Side-chain changes in a minibinder against CutC

The target was the PF03932 family protein CutC from an unclassified Flavobacteriaceae bacterium.

Target sequence: MKIFFLIIEICCTSKPSLYNAINGGASRLELCENLLEDGLTPSPKFLEYVLNYSSIPVHVLIRPRRGNFVYTVEEKQTILTQIEMVKLSGAQGIVIGALNDDHSLPLDLLKKWVEMAQPLDLTFHRAFDNVVQPRKSLKKIMDLGFDRVLTSGQQLMATKGLALLVELLNIAKDELVIMPGGMINDQNCEVFFKEGFKEIHLSGRGLDKTTNGEPISDLKIIQKVVALGSKFD

Starting binder sequence: MSRERRRRFAEAYLAHFEAFLVRGLAEIERFRRAVEADDDDGDPDAEYGPDGLPTLREKFRRQVRAFMIRYAEFQAKIDRYRRRD

Predicted complex (target, then binder):
């Protein structure tokens, strides 16, 4: 008998969100900091705290600054340092990505990152939503040895990108996980389960905020998404 | 995957897989002991208690599920590398 597991990954940026994600039944965390800048590489101190607290796998975002994914020589060096920091931390995975100026994939750079990230799980992040020729680019990402792509189907909202998401799912089959992300919540998540996606990604943000004004992942929203997903387990 | 790449892959994953097994089984055992020590005769299938937080038995089930998910990921990655040869 095959065991089917639907993965609810929560983007976690703070201690309150960490507590709510775990108590809400999240399957995995994507850890980052500074949600107001759309998430950056967490500090070593915060990463250590989360790894000591979390009973579920932790994948760490590697994103050294706000803005696009076209990195300078200095920024590429920062990324290498951050990959090494995450590998030494005991985290289970890395979330990373980059583009060339023309939005093609920087294959030599990505090959280097895949080699450096071993043996950790490797997710190509939402830079994919700006890549040229997404179907061909997916095949290149698969050949490089990535395990997962986080994508909204090149739309602001994953629900609006569903057609492309389904095409990507059919291309990837069992070779690489297509994980929808982008404004997924308790009111729209079920469509992804029905289409056969095995993993989804969301922040689950509610009305509460940290002292810095960052939205906090909401316990009830997370519980609802997990409950809806369990119907498809 | 070439014979040399398969060997390098296996070597890179040995310690990683062993660490996962040791840590994961210890966490499962820790939760299992906590459930056994808890003499609660409530609904064993309840996901949440009166406070809206997961029951101890649900925490145990989630720990087992997380372990099984990660184990399946290791198996899938090994299988993908073997097919690419």
């Amino acid at each position: 008998m095959k065991i089917f597991f639907l993965i609810i990954e929560i983007c976690c940026t703070s201690k309150p969100s960490l507590y709510n994600a775990i108590n809400g039944g999240a399957s995995r965390l994507e850890l980052c900091e500074n949600l107001l800048e759309d998430g950056l590489t967490p500090s070593p101190k915060f990463l250590e705290y989360v790894l000591n607290y979390s009973s579920i796998p932790v994948h760490v975002l590697i994103r050294p600054r706000r803005g696009n994914f076209v990195y300078t020589v200095e920024e590429k060096q920062t990324i290498l340092t951050q990959i090494e920091m995450v590998k030494l931390s005991g985290a289970q995975g890395i979330v990373i990505g980059a583009l060339n100026d023309d939005h093609s994939l920087p294959l030599d750079l990505l090959k280097k990152w895949v080699e450096m990230a071993q043996p950790l799980d490797l997710t190509f992040h939402r830079a994919f939503d700006n890549v040229v020729q997404p179907r061909k680019s997916l095949k290149k990402i698969m050949d490089l040895g990535f395990d997962r792509v986080l994508t909204s189907g090149q739309q602001l909202m994953a629900t609006k990108g569903l057609a492309l998401l389904v095409e990507l799912l059919n291309i990837a089959k069992d070779e690489l996980v297509i994980m929808p992300g982008g404004m997924i919540n308790d009111q729209n998540c079920e469509v992804f389960f029905k289409e056969g996606f095995k993993e989804i990604h969301l922040s689950g943000r509610g009305l509460d905020k940290t002292t810095n004004g960052e939205p906090i992942s909401d316990l009830k929203i997370i519980q609802k998404v997990v409950a809806l997903g369990s119907k498809f387990d | 995957m070439s014979r040399e790449r398969r060997r390098r892959f296996a070597e890179a994953y040995l310690a990683h897989f062993e660490a996962f097994l040791v840590r994961g089984l210890a966490e499962i055992e820790r939760f299992r002991r906590a459930v056994e020590a808890d003499d609660d005769d409530g609904d064993p299938d309840a996901e949440y208690g009166p406070d809206g937080l997961p029951t101890l038995r649900e925490k145990f089930r989630r720990q087992v599920r997380a372990f099984m998910i990660r184990y399946a990921e290791f198996q899938a990655k090994i299988d993908r590398y073997r097919r690419r040869d």

All structures and binding effects described here came from computation rather than measurement.

The first mutant, A66->T, was predicted to bind far more strongly than the starting binder, which served as the first reference. A66, in the binder's second helix, had only grazed target I56 and P57. Threonine packed against P57, and binder R70 and R5 gained packing against target P57 and E115, respectively. The small branched side chain probably filled space that alanine had left empty. This mutant became the reference.

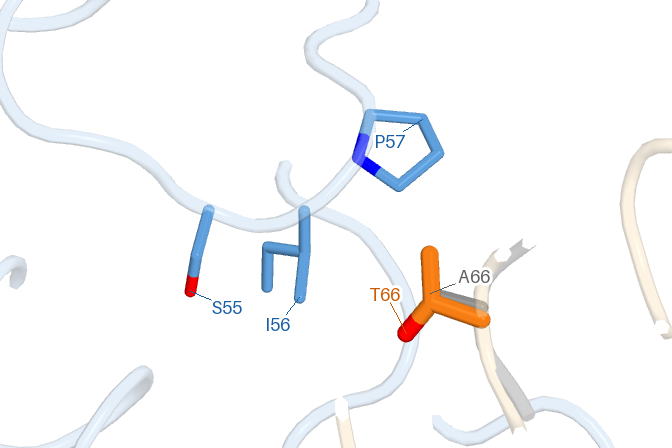
A66->T beside target S55, I56 and P57, with the old side chain in gray, the new one in orange and target residues in blue. In every panel, a dashed line is a polar contact in that particular model; the text counts only contacts that most of the models share.

When Y81->D was made in the second helix, predicted binding went down. The tyrosine had brushed target Q118, whereas aspartate found no lasting partner. Binder R5 lost its packing and salt bridge with target E115, and gains elsewhere, including binder A12 against target P119, evidently did not compensate. The reference was kept.

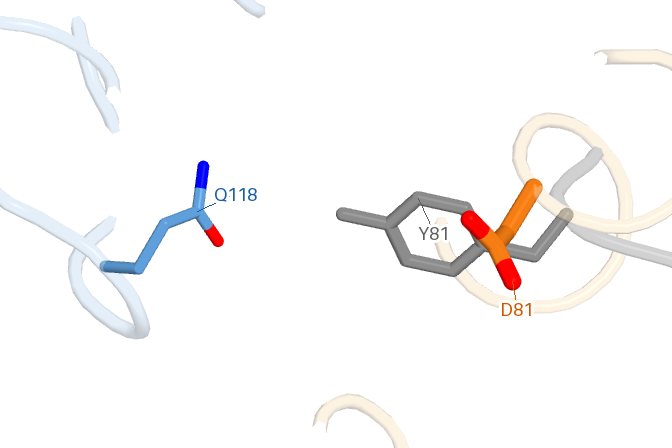
Y81->D near target Q118.

With P54->I, binding dropped sharply in the model. P54 lay in the binder's loop and packed against target N23. The mutant could not be placed on the target with confidence, so its contacts were unknown. Proline restricts the backbone and may have held the loop in a suitable shape. The change was discarded.

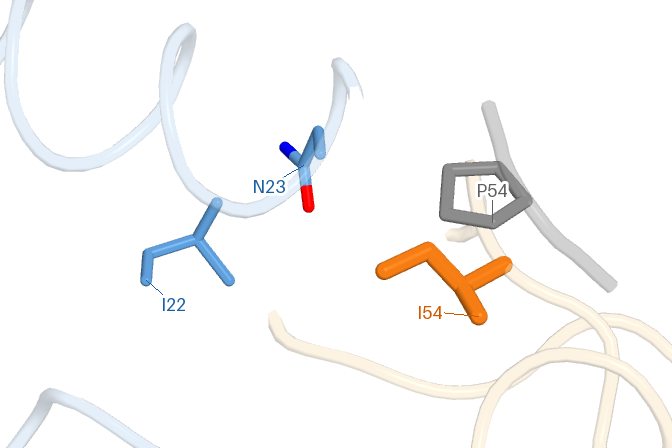
P54->I near target I22 and N23.

Predicted binding strength for F60->Y was higher than for the reference. Neither ring made a persistent target contact from this position in the second helix, although a backbone hydrogen bond appeared between binder M1 and target D143. The added hydroxyl may have acted indirectly, but the local contacts did not explain the gain. A66->T/F60->Y became the reference for the following mutants.

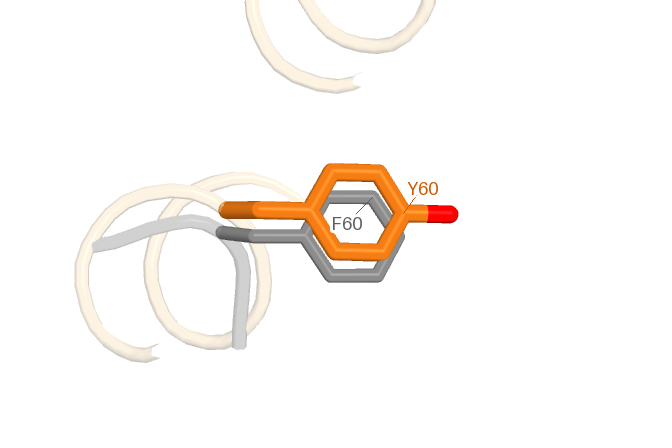
F60->Y, with no target residue close enough to be drawn.

Making R62->Y in the second helix sent predicted binding far down. Arginine had hydrogen-bonded to the backbone of target N23 and packed against G25. Tyrosine lay against target S55 and I56 instead, while binder T66 shifted from target P57 to I56. The new packing seemed a poor substitute for the backbone bond, and the change was not kept.

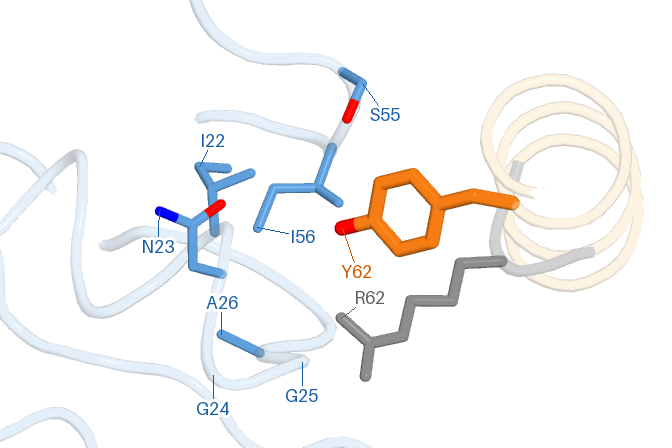
R62->Y among target I22 to A26, S55 and I56.

R62->L also brought a steep drop in modelled binding. Leucine preserved the packing on target G25, and binder T66 gained contact with target I56, but a hydrocarbon side chain could not bond to the N23 backbone. This suggested that covering the surface was not enough, and arginine was retained.

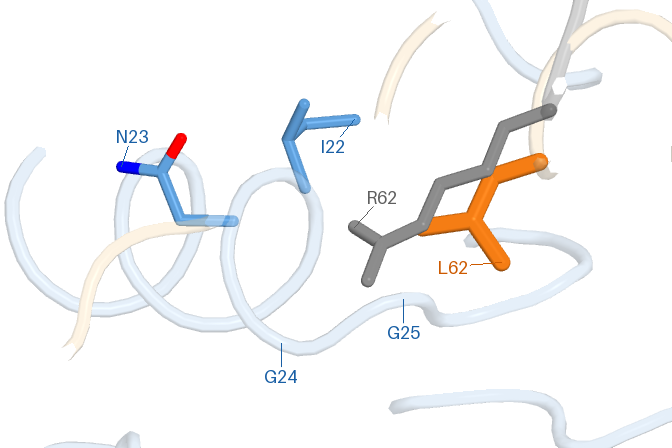
R62->L beside target I22 to G25.

The F9->W mutant was predicted to bind less strongly than the reference. From the first helix, both rings packed against target V114, E115 and Q118, and tryptophan added a hydrogen bond to E115. However, binder M1 lost its bond to target D143, and binder R5 lost contact with target K111 and L144. The larger ring may have displaced the start of the helix, so a local gain came at a wider cost. Phenylalanine stayed.

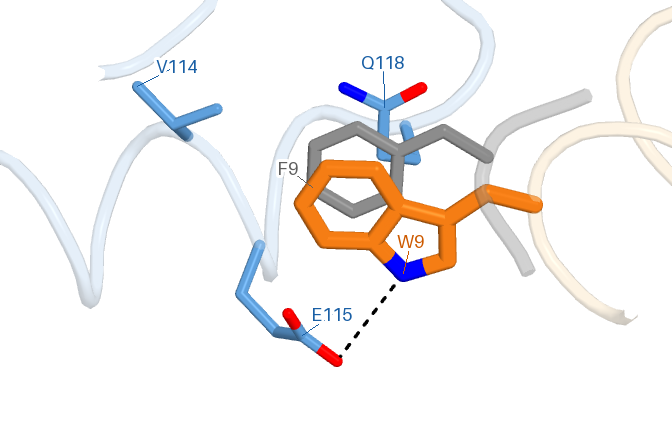
F9->W against target V114, E115 and Q118.

When R65->F was introduced in the second helix, computed binding fell. Arginine had packed on target F5, hydrogen-bonded to the L6 backbone and formed a salt bridge with D233. Phenylalanine kept only the packing. The site appeared to use both the hydrocarbon stem and the charged tip of arginine, and the change was dropped.

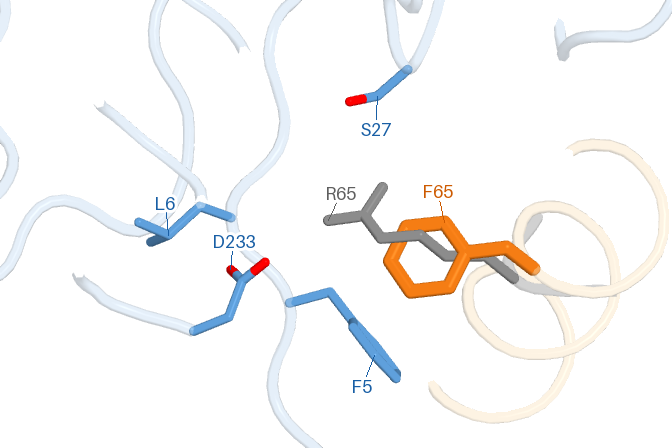
R65->F near target F5, L6, S27 and D233.

With Y81->F, modelled binding declined. Removing the hydroxyl ended the faint contact with target Q118, and binder M1 and R5 lost their links to target D143, K111 and L144. Both replacements of Y81 had thus disturbed R5, suggesting that tyrosine helped position the first helix indirectly. It was left in place.

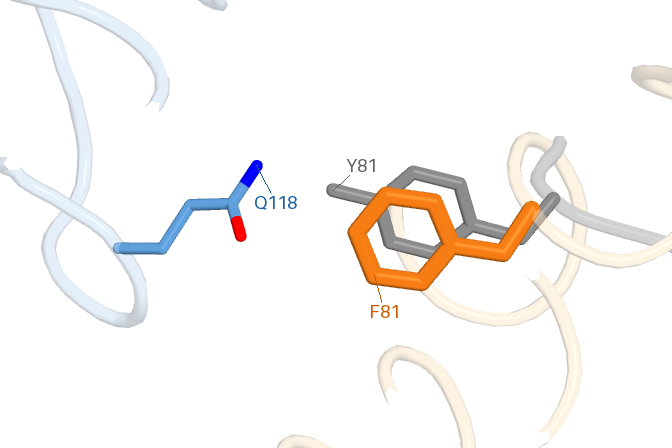
Y81->F near target Q118.

Predicted binding strength for H16->R, in the first helix, was far below that of the reference. Both side chains packed against target P119. Binder F9 and R70 gained contacts with target P119 and Q92, respectively, while binder M1 lost target D143 and binder R5 moved away from target K111. A compact ring may have suited the proline surface better, although these shifts hardly accounted for so large a loss. Histidine was kept.

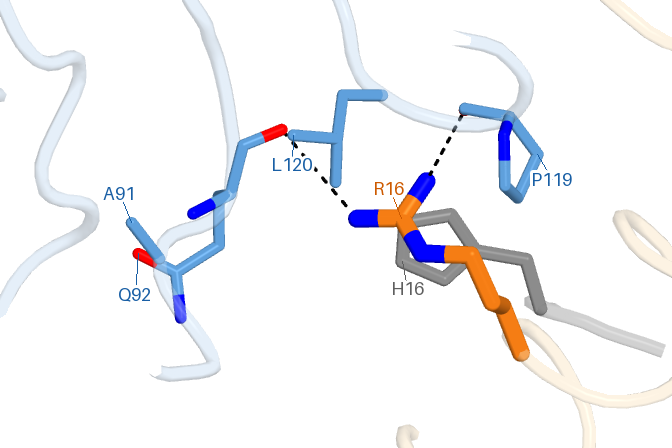
H16->R near target A91, Q92, P119 and L120.

Making A12->Y in the same helix lowered predicted binding greatly. Despite its size, tyrosine only skimmed target P119, as alanine had. Binder E73 gained a salt bridge with target R28, but binder M1 and R5 again parted from target D143 and K111. The extra bulk may have unsettled the helix without adding useful packing, and it was rejected.

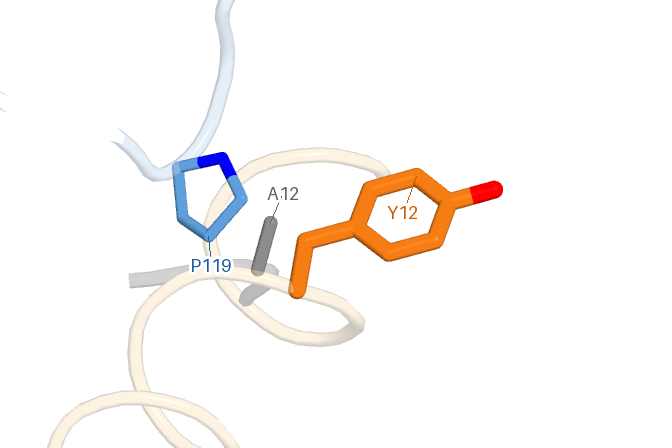
A12->Y beside target P119.

With R62->E, binding fell steeply in the model. Glutamate held no consistent target contact, binder L53 and P54 came away from target N23, and binder R65 no longer packed on target F5. Like tyrosine and leucine, it failed to replace arginine's bond to the N23 backbone, and its negative charge would be ill suited to a carbonyl oxygen. The reference stood.

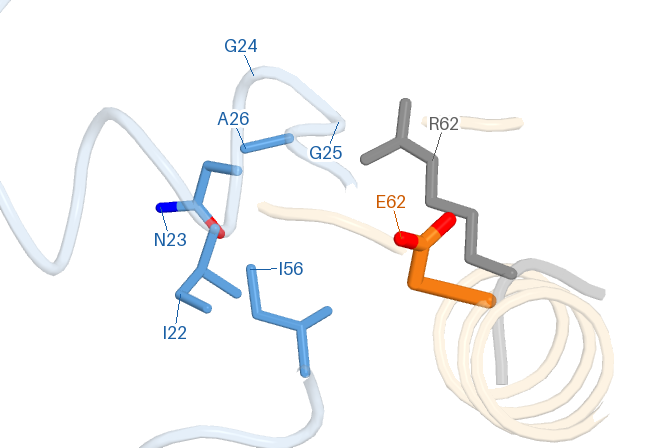
R62->E near target I22 to A26 and I56.

R5->K, in the first helix, was predicted to bind more weakly than the reference. Lysine preserved the salt bridge with target E115 but lost arginine's packing on target K111 and its bond to the L144 backbone. Neighboring binder M1, R8 and F9 also lost contacts, although binder E73 gained salt bridges with target R28 and R148. Positive charge alone seemed insufficient, perhaps because arginine's broad tip could reach several partners at once. The change was set aside.

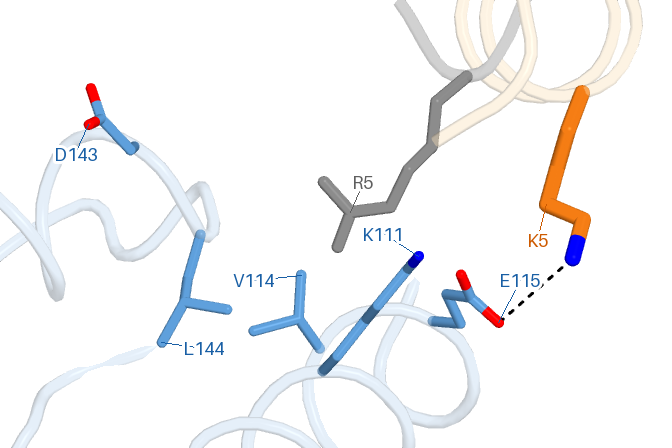
R5->K among target K111, V114, E115, D143 and L144.

When R80->T was made late in the second helix, predicted binding decreased. Arginine had hydrogen-bonded to the backbone of target D174 and packed on E175. Threonine kept neither contact, probably because it was too short to reach this acidic loop. Arginine remained.

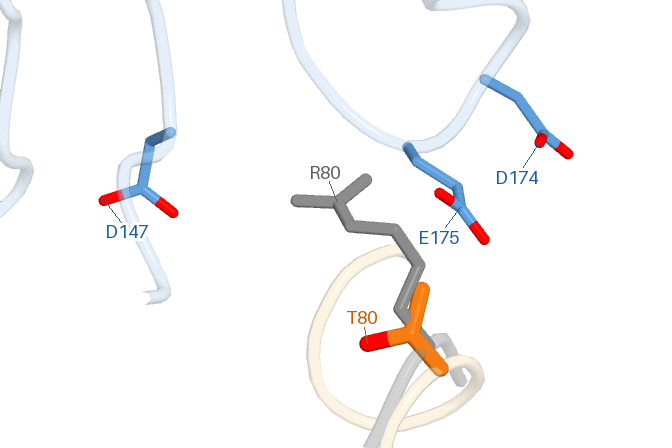
R80->T near target D147, D174 and E175.

T66->R produced a large drop in modelled binding. Arginine gave up threonine's packing on target P57 for packing on I56 and hydrogen bonds to the backbone of G25 and A26, while binder K77 lost its packing on target D147. Taken with the alanine result, this suggested a space that favored modest bulk against P57 over a long charged chain. Threonine was retained.

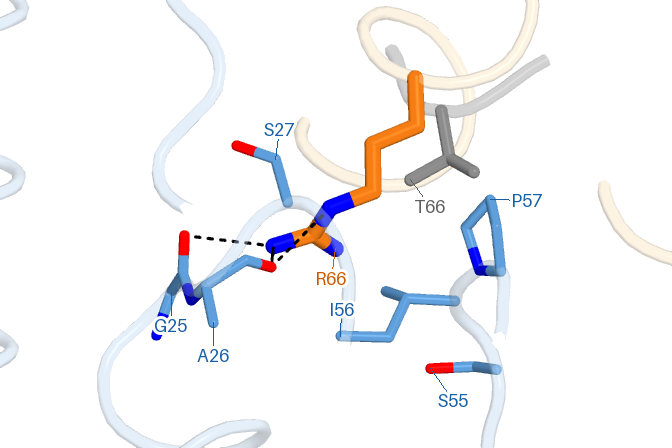
T66->R among target G25 to S27 and S55 to P57.

Predicted binding strength for Y48->G was much lower than for the reference. From the binder's loop, tyrosine had packed against target Q223. Glycine removed that contact and may also have loosened the loop. Binder M1, R5 and R8 lost their respective links to target D143, L144 and E115 as well. The change was not adopted.

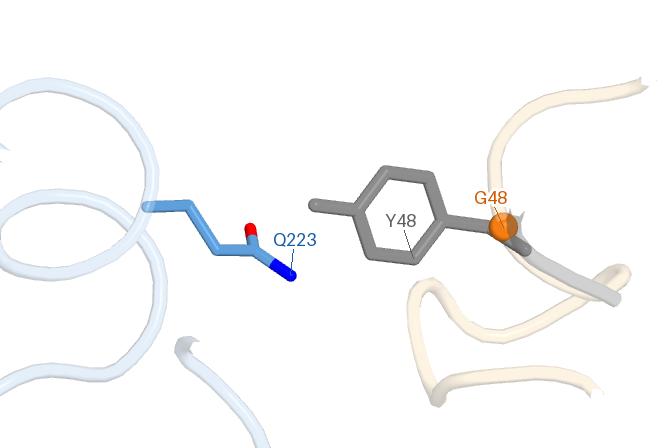
Y48->G beside target Q223.

When Q63->W was made in the second helix, computed binding went down sharply. Glutamine and tryptophan each made only marginal contact with target S55. The large ring added no packing, but the contacts left the size of the loss unexplained. Glutamine stayed.

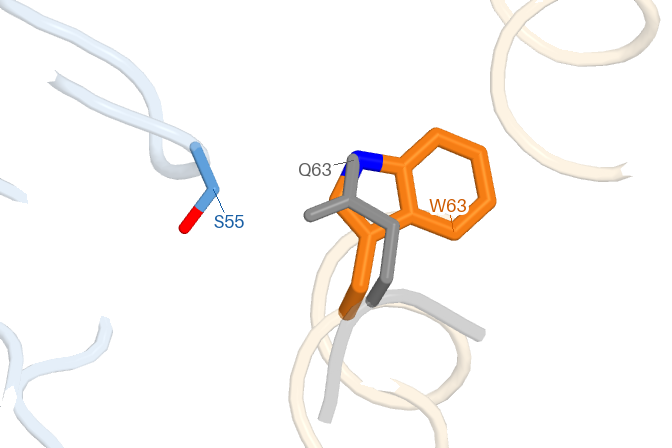
Q63->W near target S55.

The best design overall was A66->T/F60->Y, which had a confidently modelled interface and was predicted to bind far more strongly than the starting binder.

Final binder sequence: MSRERRRRFAEAYLAHFEAFLVRGLAEIERFRRAVEADDDDGDPDAEYGPDGLPTLREKYRRQVRTFMIRYAEFQAKIDRYRRRD

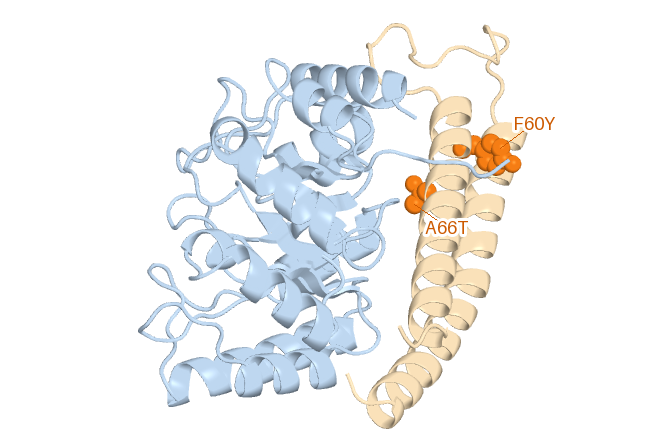
The final complex, with the target in pale blue, the binder in pale orange and the changed side chains as orange spheres.

For this target, the predictions favored a small branched side chain at binder position 66, where threonine packed on target P57. They favored arginine wherever reach and hydrogen bonding were needed together: binder R62 at the target N23 backbone, R65 at target L6 and D233, R5 at target E115 and L144, and R80 at target D174. Rings supplied the packing, with binder F9 on target V114, E115 and Q118, H16 on target P119, Y48 on target Q223 and P54 on target N23. Tyrosine was preferred at binder positions 60 and 81 despite little or no direct contact.

The predictions disfavored large side chains at binder positions 12, 63 and 66, a bigger ring at 9, arginine at 16, and loss of the loop's proline or tyrosine. They also weighed against trading the arginines' polar contacts for packing alone, or accepting a new hydrogen bond at the expense of established contacts nearby.